# Nanobody binder to a four-helix bundle protein from Planctomycetota

The target is a four-helix bundle protein from Planctomycetota; the sequence below may be one domain of it. The binder is a nanobody, a single antibody domain that reaches its target mainly through three loops, CDR1 to CDR3. Every structure and outcome on this page is computed; nothing has been measured in the lab. Residues are numbered straight along each chain as shown, not by an antibody scheme.

Target sequence: MVASAKPNIQVRTFAFAARILKLVRALPTDAAGKAAAYQLARAGTSVGANVEEAQGSHSKAEFVRRMNIARSEAREALYWLRLVAEIDLLPKGRLSVITDEAEQIVRILVSIVKTARSRPA

Starting nanobody: QVQLQESGGGLVQPGGSLRLSCAASGSILSESDVGWYRQDPGKGRELVALILSGGRTLYAGSVKGRFTISRDNAKNTVYLEMSSLKPEDTAVYYCNALYFDKRRGYENFWGQGTQVTVSS

## The site

The site lies mostly on two helical stretches of the target, one from Asn8 to Ala26 and one from Gly93 to Glu101. It mixes nonpolar residues (Val11, Phe14, Ala15, Leu23, Val97, Ile98) with basic ones (Arg12, Arg19, Lys22, Arg94). In the starting design, binder Asp33 in CDR1 forms salt bridges with Arg19 and Lys22, and CDR2 runs along the first stretch. CDR3 reaches both, with Glu107 in a salt bridge with Arg94.

## 1. F100Q

Phe100 sits in CDR3 of the binder, its ring against target Lys22, Arg25 and Ala26. The substitution replaces that ring with a polar amide side chain.

The design underperforms the starting nanobody in silico, so Phe100 stays. Gln100 has no reliably modelled position. A likely reason is that glutamine cannot replace the broad nonpolar surface of the phenylalanine.

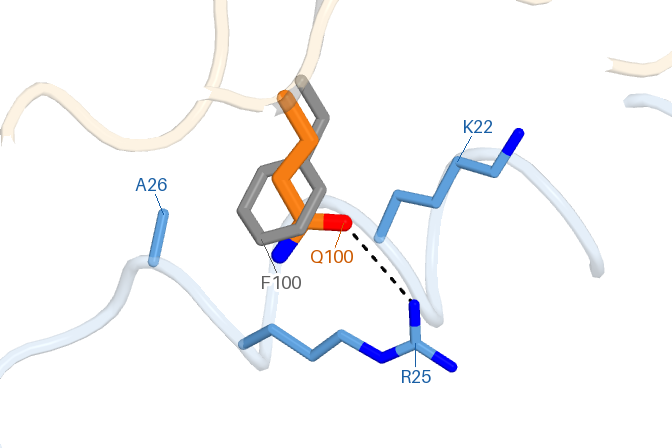
F100Q with the old side chain in gray, the new one in orange, and target residues Lys22, Arg25 and Ala26 in blue. Dashes in these pictures mark polar contacts in a single prediction; the text goes by what most predictions agree on, which may be fewer bonds.

## 2. S53P

Ser53, in CDR2, hydrogen-bonds to target Lys22. Proline is similarly small, but its side chain has no hydrogen-bonding group.

Computed binding goes down sharply, and the starting nanobody remains the best design so far. The model does not place Pro53 with confidence. Losing the polar partner for Lys22 probably contributes.

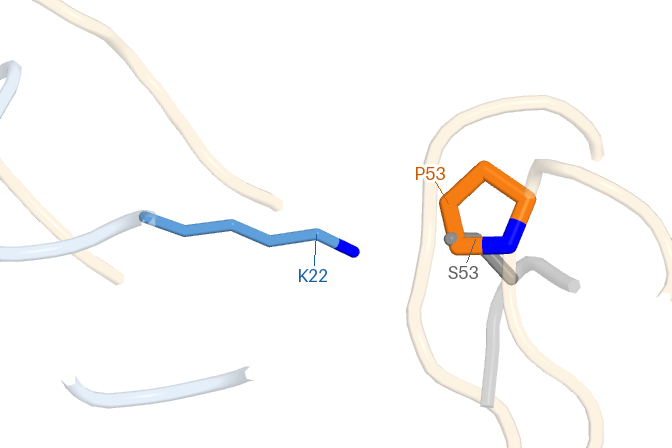
S53P beside target residue Lys22.

## 3. Y106K

Tyr106 is a CDR3 residue. Its side chain lies against target Leu23, Ala26 and Arg94, while its backbone hydrogen-bonds to Arg94. Lysine brings a flexible, positively charged chain to the same spot.

This substitution is predicted to be very harmful, and Tyr106 is kept. The new side chain has no dependable pose. Placing a positive charge near Arg94 and nonpolar Leu23 is a plausible cause.

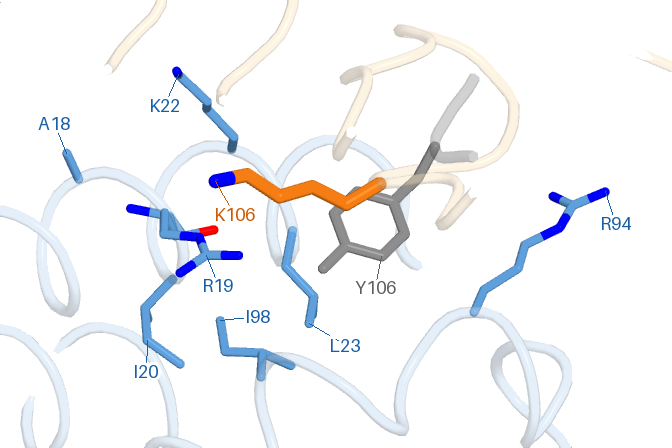
Y106K laid onto the earlier design's pose, near target residues Leu23, Arg94 and Ile98.

## 4. S53G

Here Ser53, the CDR2 partner of target Lys22, becomes glycine, which has no side chain beyond a hydrogen.

The design scores far below the best design so far, which again stays unchanged. The local arrangement around Gly53 is not predicted with confidence. As with proline, the missing polar group opposite Lys22 may be part of the reason.

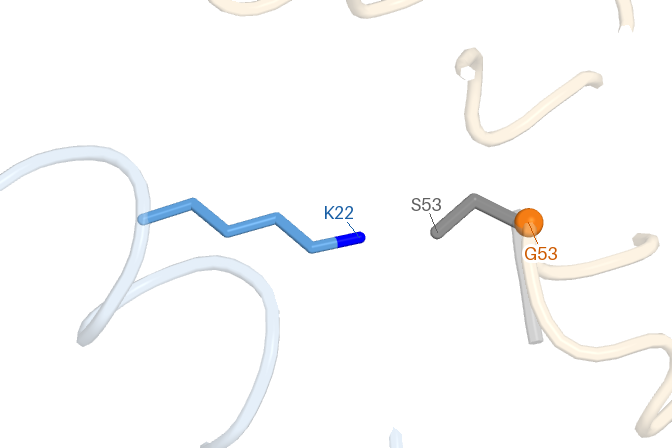
S53G laid onto the earlier design's pose, with target residue Lys22.

## 5. S53Y and L58M

Two CDR2 residues change together. Ser53 hydrogen-bonds to target Lys22, and Leu58 lies against Val11 and Arg12. Tyrosine is much larger than serine but keeps a hydroxyl; methionine stays nonpolar and is more flexible than leucine.

The pair is predicted to diminish binding strongly, and neither substitution is carried forward. Neither new side chain settles into a trustworthy position, so the contacts do not show which one is responsible.

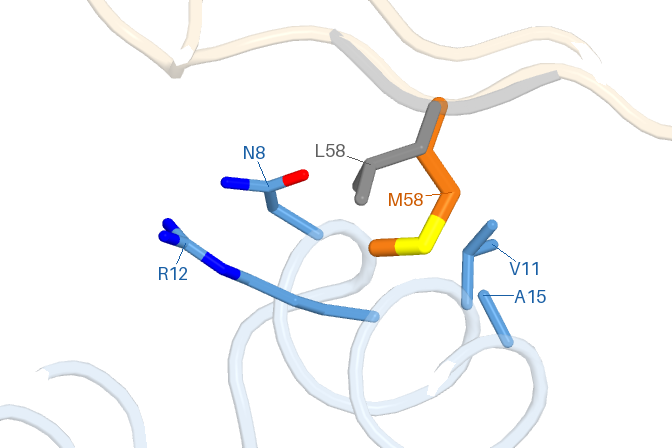
L58M laid onto the earlier design's pose, with target residues Asn8, Val11, Arg12 and Ala15.

## 6. S53D and Y106V

Position 53 in CDR2 faces target Lys22, this time with serine giving way to a negatively charged aspartate. In CDR3, Tyr106, which touches Leu23, Ala26 and Arg94, becomes the smaller, nonpolar valine.

This design far outperforms the starting nanobody in silico. Both substitutions are carried forward.

Asp53 forms a salt bridge with Lys22, and Val106 keeps the backbone hydrogen bond to Arg94. Nearby, Leu98 leaves Arg19 for Val97 and Ile98, and Phe100 gives up Arg25 and Ala26 but gains Leu23. The opposite charges at Asp53 and Lys22 probably help, though the gain cannot be divided between the two substitutions.

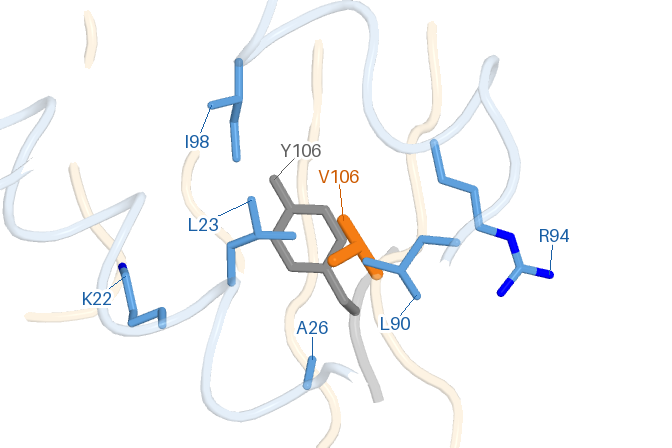
Y106V with target residues Leu23, Ala26, Arg94 and Ile98.

## 7. R56S

Arg56 in CDR2 rests on target Phe14, with no acidic partner in the modelled contacts. Serine is shorter and uncharged.

The substitution is predicted to be harmless: computed binding is essentially unchanged, and the best design so far keeps Arg56. Ser56 only grazes Phe14. The arginine was probably contributing little here.

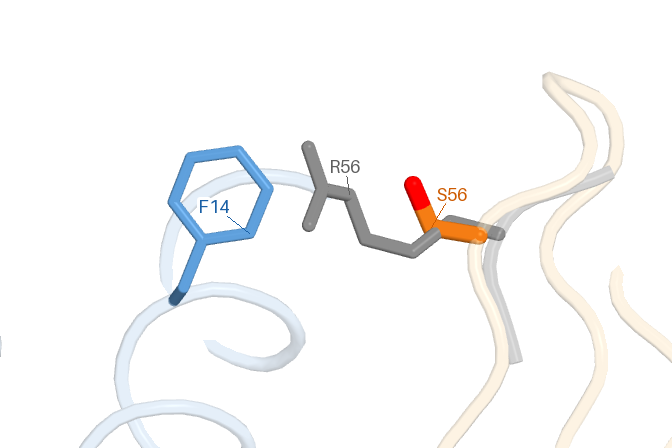
R56S beside target residue Phe14.

## 8. D53W and F100Y

Asp53, now in a salt bridge with target Lys22, is replaced by a large, uncharged tryptophan. Phe100, which in this design touches Arg19, Lys22, Leu23 and Ile98, gains a hydroxyl as tyrosine.

Computed binding drops a long way, so Asp53 and Phe100 both remain. Neither replacement has a well-defined predicted pose. Loss of the negative charge facing Lys22 is a reasonable suspect, but the effect of F100Y cannot be separated from it.

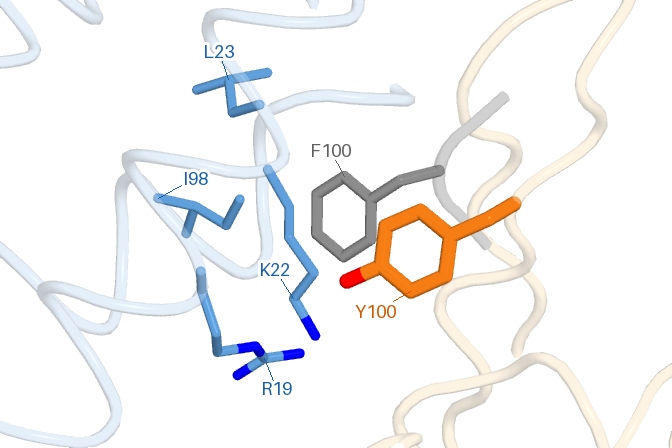
F100Y laid onto the earlier design's pose, with target residues Arg19, Lys22, Leu23 and Ile98.

## 9. R56Y and L98M

Arg56 of CDR2 still touches only Phe14 on the target; tyrosine puts an aromatic ring there. In CDR3, Leu98 lies on Val97 and Ile98, and methionine offers a more flexible nonpolar chain.

The design scores above the best design so far and replaces it, with both substitutions retained.

Tyr56 now covers Val11, Phe14 and Ala15, while Met98 keeps the contacts of Leu98. Asn108 gains Val97, although Leu58 loses Arg12 and Phe100 loses Ile98. The wider contact of an aromatic ring with a nonpolar patch may explain the gain, but L98M could also contribute.

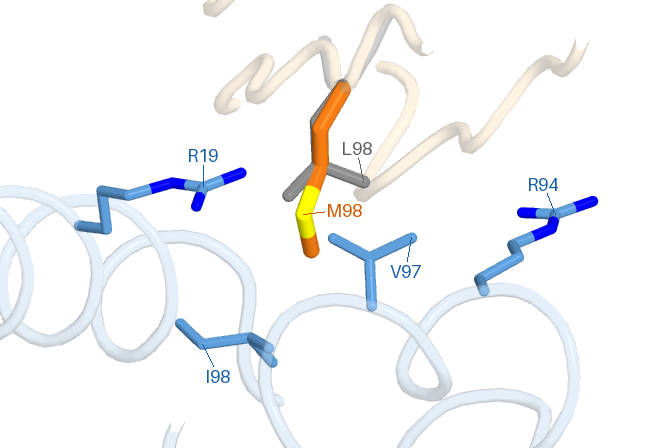
L98M with target residues Arg19, Arg94, Val97 and Ile98.

## 10. D53Y and E107D

Both residues are acidic and both hold salt bridges: Asp53 in CDR2 with target Lys22, and Glu107 in CDR3 with Arg94. Tyrosine removes the first charge; aspartate keeps the second on a shorter side chain.

The combination underperforms in silico, and the best design so far is unchanged. Tyr53 hardly meets Lys22, whereas Asp107 retains both its packing and its salt bridge with Arg94. Asn108 also shifts, gaining a hydrogen bond to the backbone of Arg94 but losing one to Ser96. The lost charge pair at Lys22 is the likelier cause, without being proven.

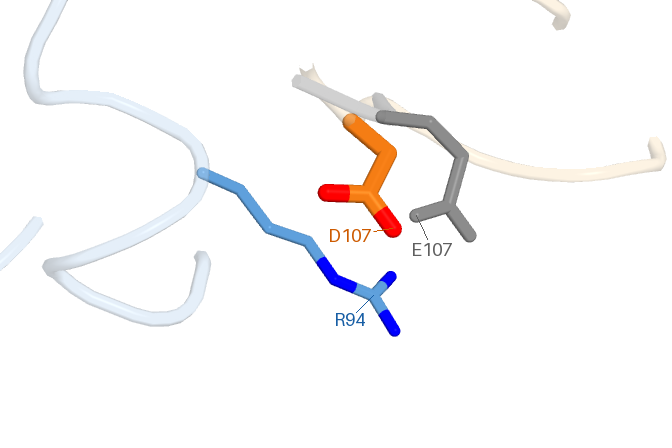
E107D beside target residue Arg94.

## 11. V106D

Val106, in CDR3, touches target Leu23 and Arg94 and makes a backbone hydrogen bond to Arg94. Aspartate is close to valine in size but carries a negative charge.

This single substitution is predicted to be severely harmful, and Val106 stays. Asp106 has no pose worth trusting. Even with Arg94 close by, a charge seems poorly suited to a position that also rests on Leu23.

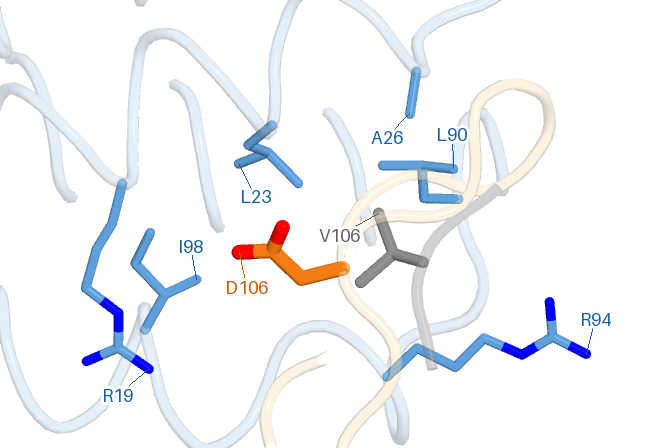
V106D laid onto the earlier design's pose, with target residues Leu23, Arg94 and Ile98.

## 12. L58Y

Leu58 in CDR2 currently touches only Val11 on the target. Tyrosine adds an aromatic ring and a hydroxyl.

The substitution is predicted to boost binding, and L58Y joins the best design so far.

Tyr58 reaches Asn8, Val11 and Arg12, and hydrogen-bonds to Arg12. The neighbouring Tyr59 gains a backbone hydrogen bond to Asn8. In CDR3, Lys102 no longer sits near the like-charged Arg25, and the Asn108 hydrogen bond moves from the backbone of Gly93 to that of Arg94. A side chain both aromatic and polar probably suits this mixed surface better than leucine.

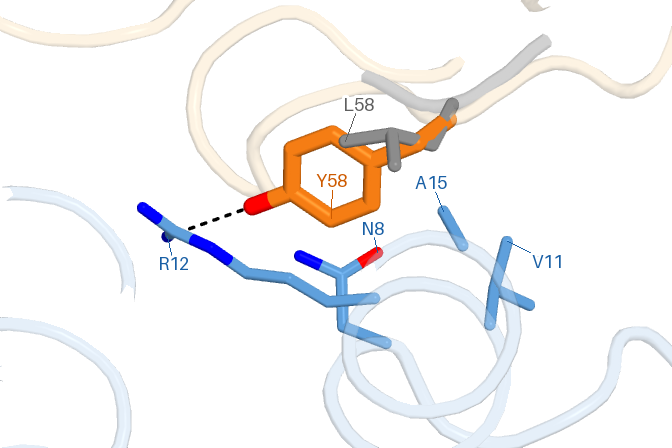
L58Y with target residues Asn8, Val11, Arg12 and Ala15.

## 13. D53Q and N108Y

Glutamine at position 53 keeps polarity but gives up the negative charge paired with target Lys22. In CDR3, Asn108 hydrogen-bonds to the backbone of Arg94 and touches Val97; tyrosine is considerably larger.

The design scores far below its predecessor, so Asp53 and Asn108 are kept. Gln53 scarcely reaches Lys22. Tyr108 actually gains surface, touching Arg94, Leu95 and Val97 and hydrogen-bonding to the backbone of Ile98. Elsewhere, Asp33 loses its packing on Arg19, and Met98 moves from Ile98 to Arg19. The lost charge pair may matter, but added contacts at 108 clearly do not rescue the design.

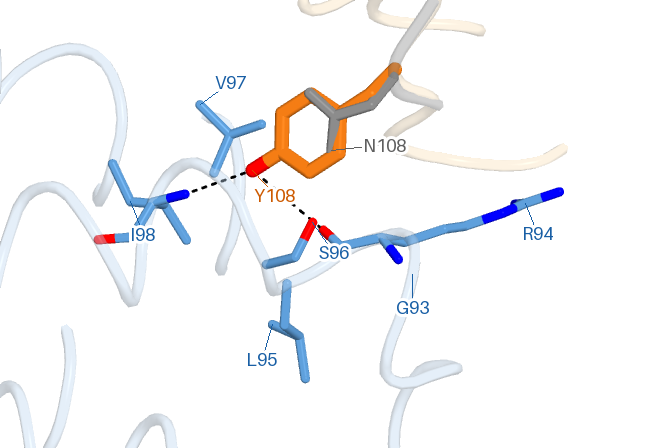
N108Y with target residues Gly93, Arg94, Leu95, Val97 and Ile98.

## 14. N96D and R104L

Asn96 of CDR3 only brushes target Val97, and aspartate would give it a charge. Arg104, also in CDR3, makes a backbone hydrogen bond to Arg94 while its own positive charge lies near that residue; leucine removes the charge.

Computed binding falls steeply, and both original residues stay. Neither new side chain is placed reliably. Removing a like charge near Arg94 might have been expected to help, so the contacts do not explain this result.

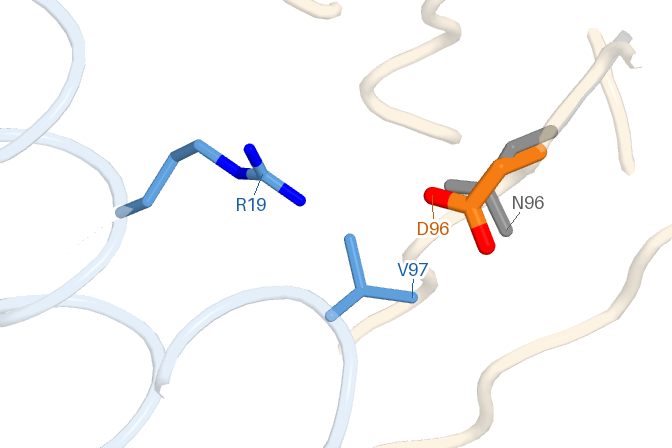
N96D with target residues Arg19 and Val97.

## 15. Y56V and N108Y

Tyr56 in CDR2 covers target Val11, Phe14 and Ala15; valine is nonpolar but much smaller. Asn108 again becomes tyrosine, replacing the side chain that hydrogen-bonds to the backbone of Arg94 and touches Val97.

The pair is predicted to diminish binding greatly, and neither substitution is adopted. Val56 keeps only Phe14, while Tyr108 lies on Arg94 and Val97 without the former hydrogen bond. Asp33 again loses its packing on Arg19, and Met98 again shifts from Ile98 to Arg19. Reduced nonpolar coverage by Val56 is one possible cause, but N108Y may be equally important.

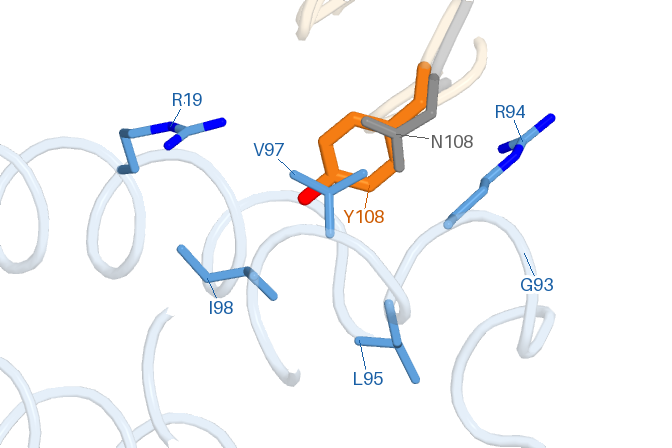
N108Y with target residues Arg94, Leu95, Val97 and Ile98.

## The overall best design

The best design overall is the one reached with L58Y. It carries S53D, R56Y, L58Y, L98M and Y106V, and is predicted to bind far better than the starting nanobody.

Final nanobody: QVQLQESGGGLVQPGGSLRLSCAASGSILSESDVGWYRQDPGKGRELVALILDGGYTYYAGSVKGRFTISRDNAKNTVYLEMSSLKPEDTAVYYCNAMYFDKRRGVENFWGQGTQVTVSS

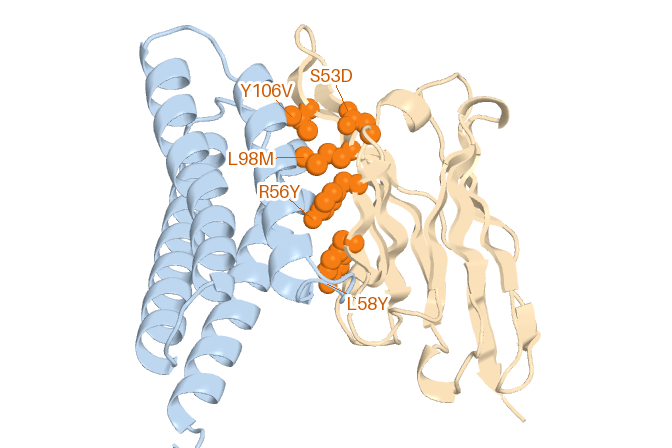
The whole final complex, with the target in pale blue, the binder in pale orange, and the side chains that differ from the start as orange spheres.

## What this target wants from a binder

The predictions favor negative charge opposite the target's basic residues: Asp33 near Arg19 and Lys22, Asp53 at Lys22, and Glu107 at Arg94. At position 53, proline and glycine fail on their own. Tyrosine, tryptophan and glutamine also do badly, but always alongside another substitution.

Along Asn8 to Ala15, they favor aromatic side chains at 56 and 58. The case for Tyr58 is the cleaner one, since it was tested alone; Tyr56 arrived together with L98M. In CDR3, Phe100 is best kept as a nonpolar ring, and Val106 should not become charged: lysine and aspartate both fail there. Asn108 looks worth keeping, because both designs with tyrosine at that position do poorly, though each also changes a second residue.

Leu50, Leu52 and Trp110 supply further nonpolar contacts in the final model, but they were never varied, so their importance remains an assumption. The broader caution is that extra contacts alone do not guarantee better predicted binding; charge and size must also suit the spot.